The target was a nuclear transport factor 2 family protein from Lachnoclostridium: MLHTFIKDYYNTISFDRVEEWKEEALRDFFVRNAILFEYKDGIYHRKTIEEYVSEFTSLIKFHPECFEKGFQEKQVSVKIIENDIGMLVSSEYEKCYRISGKEIKEYGINNMSIVKEEGILKIACLIC

The starting binder was a 119-residue nanobody: QVQLVESGGGLVQPGGSLRLSCAASGFTFNVDFEYWVRQAPGKGPEWLSHMDPKKGSTKYTDSVKGRFTISRDNAKNTLYLQMNSLKPDDTAVYYCVAATSEPGLRFYWGQGTQVTVSS

The two are predicted to dock like this:
């Protein structure tokens, strides 16, 4: 169940063609009040889920030519700690895309706190 | 560190004009794209306009096309949004946003400036 959830997350954020992108599908992985932190330039920056998903939509809307070969966030590894009250996931990923004609490949880690909301798995916190 | 600082917001009557500025500093790498984004109360972010600072090309969403103009002064490293024919529906916090691809895909947001269009 949890391994399938993480696989589905990476499949949802990834697309081969811009027409496949569904902002609401990515948003549905998160609880309404999810907390996101992105590490950049030595600082963790808090984001709302709306800001996070809108950044993807903006790239597709304004730069469809940059994603002619798609956008991929691929699972490299996953470590899960599960107990009675919650689930913690640490997942290494490889991100692949093109922007301004340049191929970009980067590696990162998604740290997720996952909860059940009405029996459905949701991300409550993402640190990446 | 990268910083984006917006200014030029304020209260204006319908039909009026404002010019927003976004001063950028701390970029030690190329900015691939620059944007103006607004967020009205109770709504998600609306990405209004885009500029490729290298090519000077621009794009706009339909809701502002013809009324808003994005421009850049490279000497001052400053992005502008000229807003004309303002409507109450344009009331929002306006942000400038920069996207870079090095060392990876990153978005940098300014603090925002409030624009209020009201009679």
């Amino acid at each position: 169940m949890l391994h399938t959830f993480i696989k589905d997350y990476y499949n949802t954020i990834s697309f081969d063609r811009v027409e496949e992108w569904k902002e609401e599908a990515l948003r549905d992985f998160f609880v309404r009040n999810a907390i996101l932190f992105e590490y950049k330039d030595g600082i963790y920056h808090r984001k709302t889920i709306e800001e996070y998903v809108s950044e993807f939509t903006s790239l597709i809307k304004f730069h469809p030519e940059c994603f002619e070969k798609g956008f991929q966030e691929k699972q490299v590894s996953v470590k899960i700690i599960e107990n009675d009250i919650g689930m913690l996931v640490s997942s290494e990923y490889e991100k692949c895309y093109r922007i301004s004609g340049k191929e970009i490949k980067e590696y990162g880690i998604n740290n997720m706190s996952i909860v059940k909301e009405e029996g459905i798995l949701k991300i409550a916190c993402l640190i990446c | 560190q990268v910083q984006l600082v917006e200014s030029g917001g304020g209260l204006v009557q319908p039909g009026g004009s404002l010019r927003l500025s976004c001063a950028a500093s701390g970029f030690t790498f190329n900015v691939d794209f620059e944007y103006w984004v607004r967020q009205a109360p109770g709504k998600g972010p609306e990405w209004l306009s885009h500029m490729d600072p290298k090519k000077g090309s621009t794009k706009y969403t339909d809701s502002v096309k013809g009324r808003f103009t994005i421009s850049r002064d490279n000497a001052k490293n400053t992005l502008y949004l000229q807003m004309n024919s303002l409507k109450p529906d344009d009331t929002a916090v306006y942000y400038c946003v920069a996207a870079t691809s090095e060392p990876g895909l990153r978005f940098y947001w300014g603090q925002g400036t409030q624009v209020t269009v009201s009679s």

The site included a helical stretch of the target carrying E55, L59, F62 and H63, and strands carrying K40, Y97 and I99. The nanobody met it with all three CDR loops and its framework residues P45, W47 and W109. Numbering is sequential along each chain and follows no antibody scheme. Every structure and binding effect described here was computed, not measured.

Trial 1 made L105F and R106M in CDR3. L105 had rested against the target's L59 and Y97, and R106 against its K40. The binder showed predicted parity in affinity with the start, which remained the running best. F105 reached the target's C66, Y97 and I99, and M106 its E38, K40 and H45, but lost polar contacts may have offset this packing.

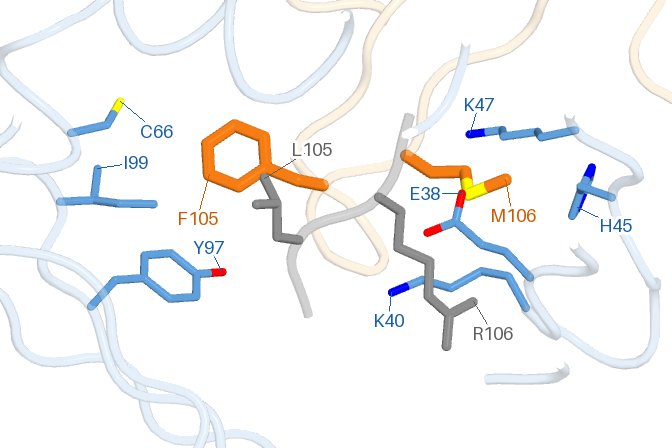
L105F and R106M are shown near target K40, C66 and Y97, with old side chains gray, new ones orange and target residues blue. Throughout, dashed lines are the polar contacts of just the one model drawn; the text goes by what most predictions agree on, which may be fewer bonds.

Trial 2 made K59E in CDR2, where the lysine had touched target F62 and hydrogen-bonded to its backbone. The modelled grip was looser, and no reliable pose emerged. Glutamate reverses the charge and cannot donate that bond, either of which could have mattered.

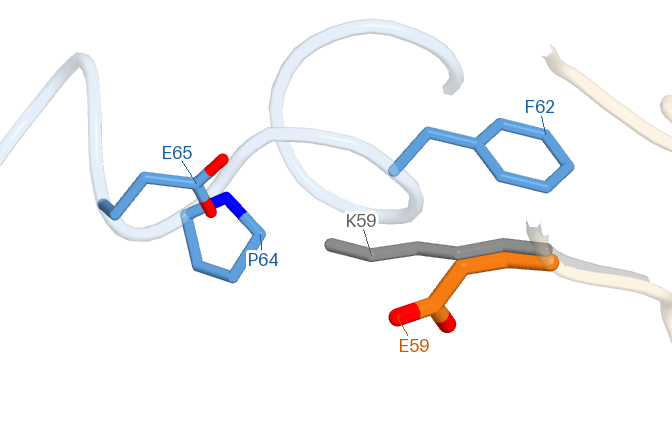
K59E is overlaid on the earlier pose near target F62, P64 and E65.

Trial 3 combined G104D and L105I. G104 had only grazed target Y97 and E106, while L105 bonded to both through its backbone. This variant was predicted to bind worse and could not be placed confidently. Losing glycine's flexibility beside a beta-branched residue may have strained CDR3.

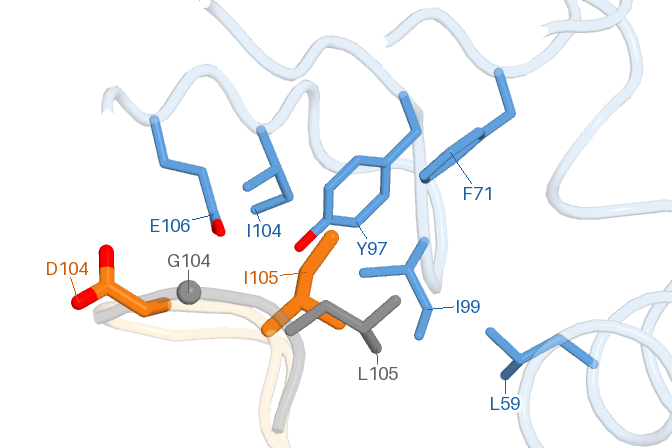
G104D and L105I are overlaid on the earlier pose near target L59, Y97 and E106.

Trial 4 made F33Y in CDR1 and S57T in CDR2. F33 had leaned on target H63 and I99, while S57 had no steady partner. Predicted affinity rose, making this the running best. Y33 kept those neighbors and added target L59, while T57 stayed unengaged. That suggested a role for the tyrosine, though neither mutation was tested alone.

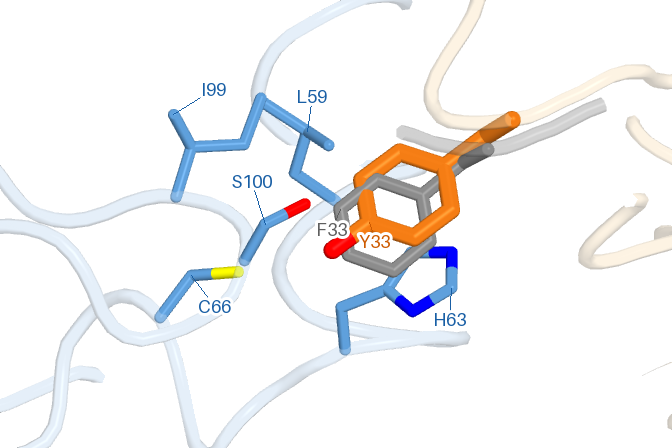
F33Y is shown with target L59, H63 and I99.

Trial 5 made Y35G, removing a CDR1 ring that lay against target F62 and hydrogen-bonded to H63. The computed grip was far looser, with no dependable pose. Glycine has no side chain to supply either interaction and probably left a cavity.

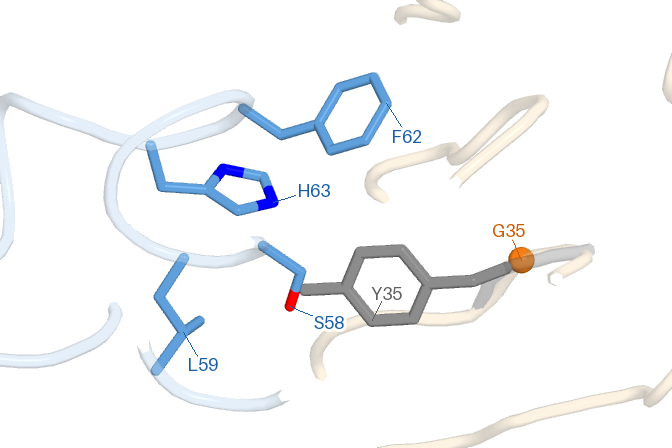
Y35G is overlaid on the earlier pose near target F62 and H63.

Trial 6 changed the same tyrosine with Y35R and added F107M in CDR3. F107 had sat against target E55 and L59, its backbone bonded to K40. The variant was predicted to bind far worse, and its placement was uncertain. Flexible chains may have been poor substitutes for two flat rings.

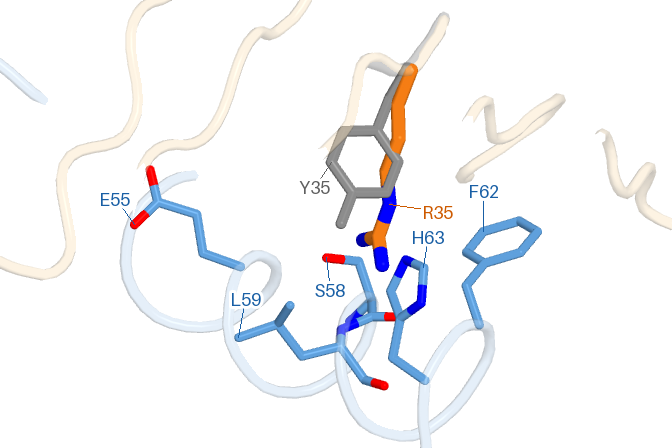
Y35R is overlaid on the earlier pose near target L59, F62 and H63.

Trial 7 made Y35F, H50Q and K59V. All three original residues had touched target F62, and Y35 and H50 also hydrogen-bonded to its H63. The binder showed a large loss in predicted affinity and no trustworthy pose. Keeping a ring at position 35 was not enough here, perhaps because several neighboring polar contacts were disturbed at once.

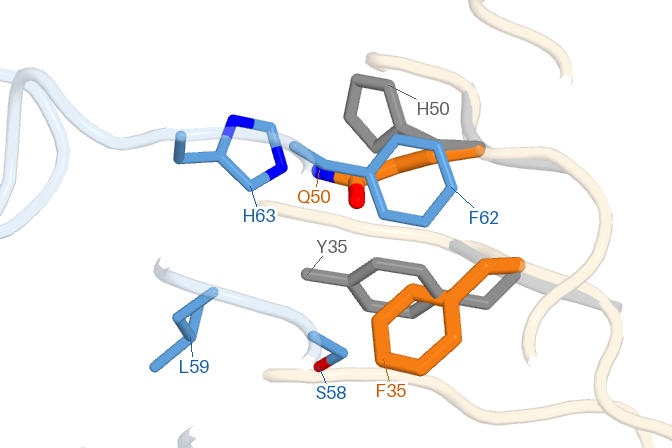
H50Q and Y35F are overlaid on the earlier pose near target F62 and H63.

Trial 8 made S101N, R106D and F107I in CDR3. S101 had touched target I99, R106 had formed a salt bridge with target E106, and F107 had covered target E55 and L59. The modelled grip was much looser, leaving no clear pose. Aspartate may have been repelled by nearby target acids, and isoleucine may have filled the ring's space poorly.

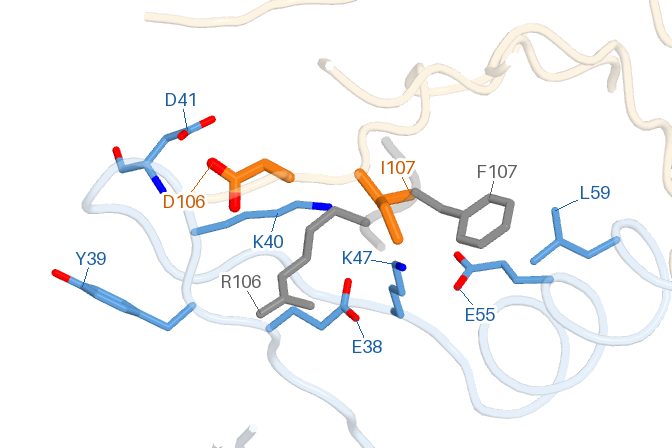
F107I and R106D are overlaid on the earlier pose near target E38, K40, E55 and L59.

Trial 9 combined S101N with L105G and F107L, the latter two replacing side chains that shared target L59. This variant was predicted to bind far worse and could not be positioned reliably. Loss of hydrophobic bulk from CDR3 was a plausible cause.

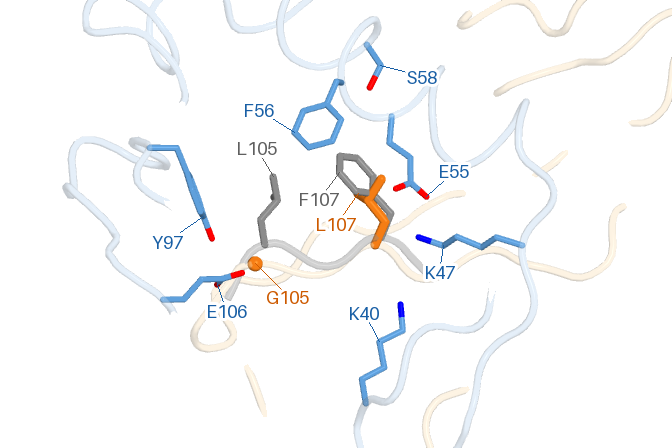
F107L and L105G are overlaid on the earlier pose near target K40, E55 and Y97.

Trial 10 made S101M alone, at the serine beside target I99. The binder gained predicted affinity and became the running best. M101 still touched I99, although the binder's Y33 no longer did. A nonpolar methionine probably suited the isoleucine better than serine's hydroxyl had.

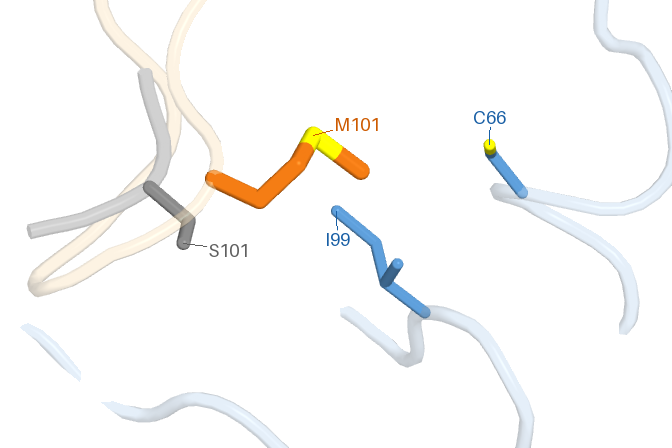
S101M is shown with target C66 and I99.

Trial 11 made Y33V, M101L and F107Y. Y33 had touched target H63, M101 target I99, and F107 target E55 and L59. The computed grip was far looser, without a convincing pose. Losing the ring at 33 or crowding a hydroxyl in at 107 could explain this, but the three effects could not be separated.

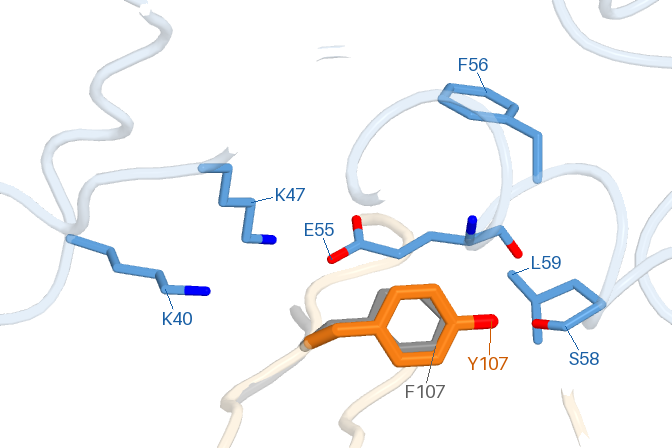
F107Y is overlaid on the earlier pose near target K40, E55 and L59.

Trial 12 made Y35D, R106P and Y108G. Y35 now only brushed the target's helix, R106 and Y108 lay against target K40, and Y108 also bonded to target D41. The variant was predicted to bind far worse, and its pose was unresolved. Removing two rings while constraining CDR3 with proline probably cost both packing and loop shape.

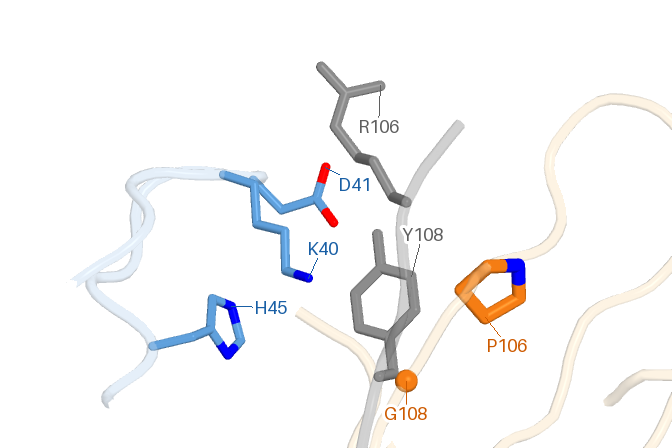
R106P and Y108G are overlaid on the earlier pose near target K40, D41 and H45.

Trial 13 made D52N and K55G in CDR2 and A99L in CDR3, all at positions without steady target contact. Predicted affinity rose sharply, and all three joined the running best. The new L99 reached target L59, and the binder's M101 and L105 gained contact with target C66, while its H50 and K59 lost their hydrogen bonds. Added hydrophobic packing may have outweighed those losses, though the CDR2 mutations could also have contributed.

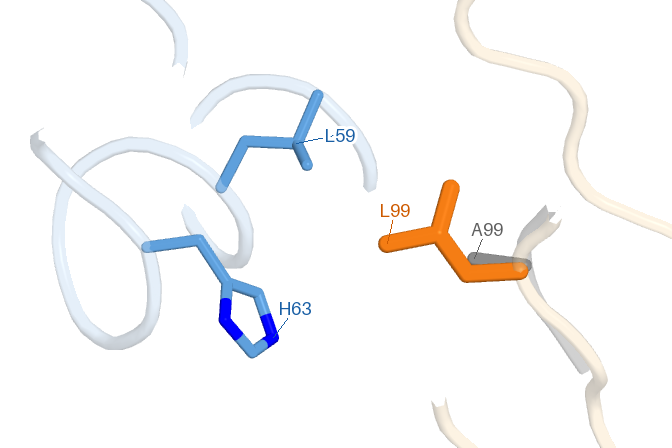
A99L is shown with target L59 and H63.

Trial 14 made P53V and R106S. P53, in CDR2, had no steady partner, while R106 formed a salt bridge with target E106. The modelled grip was tighter, and both mutations were carried forward. V53 remained unengaged, S106 hydrogen-bonded to target K40, and the binder's Y108 reached target H45. A small neutral residue may have suited the neighboring lysine better than arginine did, but its effect was not isolated.

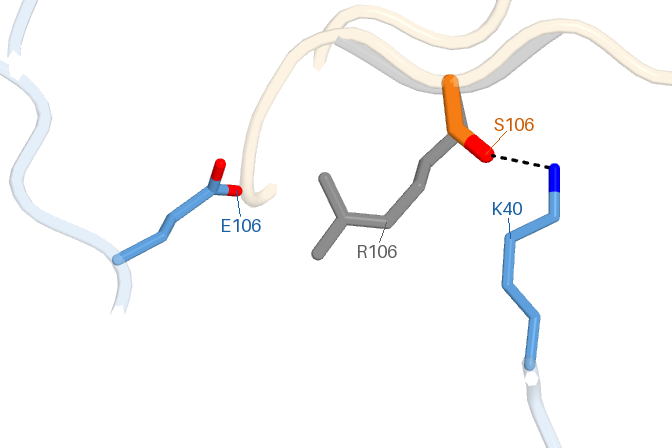
R106S is shown with target K40 and E106.

Trial 15 made E102K, P103G and S106L in CDR3. E102 had lacked a steady contact, P103 had skimmed target I104 and E106, and S106 had bonded to target K40. This variant was predicted to bind worse. K102 found no partner, G103 grazed target E106, and L106 touched K40 without a hydrogen bond. That lost bond or a floppier loop may have been responsible.

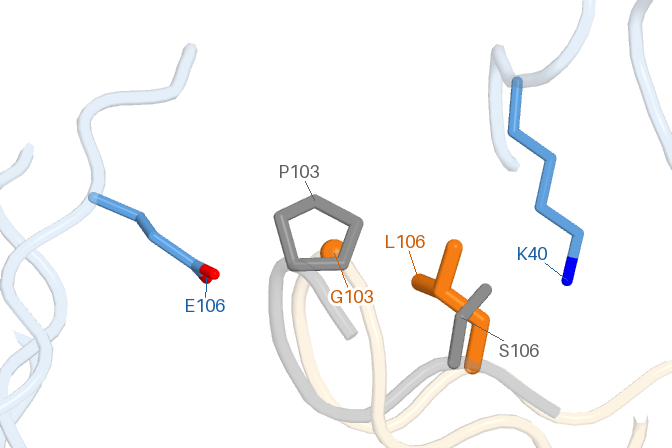
S106L and P103G are shown with target K40 and E106.

Trial 16 made Y108Q, replacing a CDR3 ring that rested on target K40 and H45. The binder lost predicted affinity relative to the running best. Q108 hydrogen-bonded to H45, but the packing disappeared, as did the backbone bond from the binder's F107 to K40. The ring had probably helped hold this part of the loop in place.

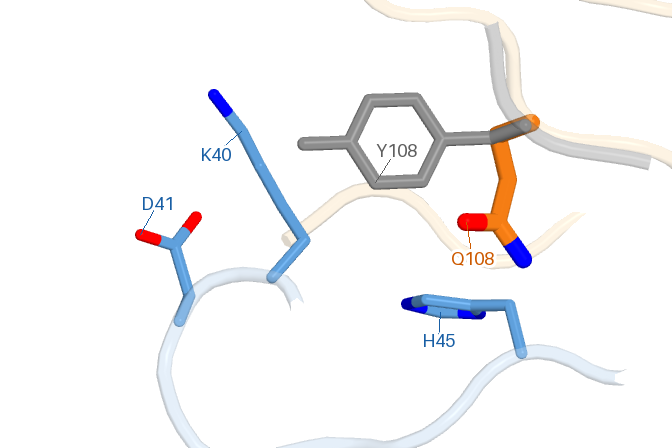
Y108Q is shown with target K40, D41 and H45.

The best design overall came from trial 14 and carried F33Y, D52N, P53V, K55G, S57T, A99L, S101M and R106S. Its interface was modelled confidently, and it was predicted to bind far better than the start. Its sequence was: QVQLVESGGGLVQPGGSLRLSCAASGFTFNVDYEYWVRQAPGKGPEWLSHMNVKGGTTKYTDSVKGRFTISRDNAKNTLYLQMNSLKPDDTAVYYCVALTMEPGLSFYWGQGTQVTVSS

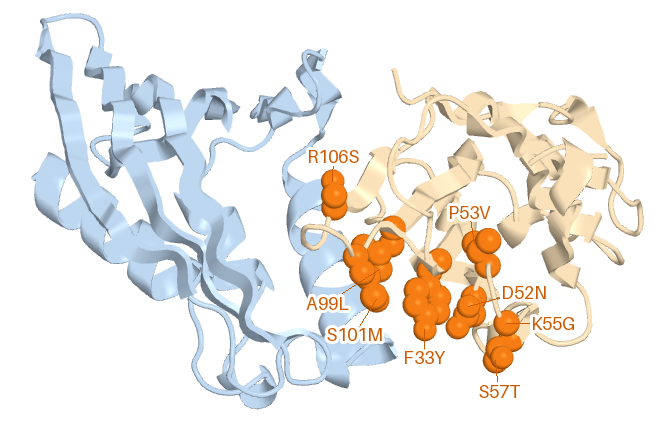
The whole final complex is shown with the target pale blue, the binder pale orange and side chains that differ from the start as orange spheres.

Taken together, the predictions favored a largely hydrophobic CDR3: leucine at 105 among the target's L59, C66, F67, Y97 and I99, phenylalanine at 107 against its E55 and L59, and tyrosine at 108 against its K40 and H45. Methionine was favored over serine at 101, while leucine at 99 and serine at 106 were favored within combinations. Along the target's helix, the preferred design placed binder Y33 and Y35 at target H63, and binder H50 at target F62. The framework's P45, W47 and W109 covered the target from E50 to S58 but were never varied.

The predictions argued against removing the binder's Y35 side chain, making position 59 acidic or exchanging the ring at 108 for glutamine. Every variant that replaced F107 also fared far worse, though always alongside other mutations. What they favored was keeping those aromatic residues and adding nonpolar contact around the target's L59 and I99.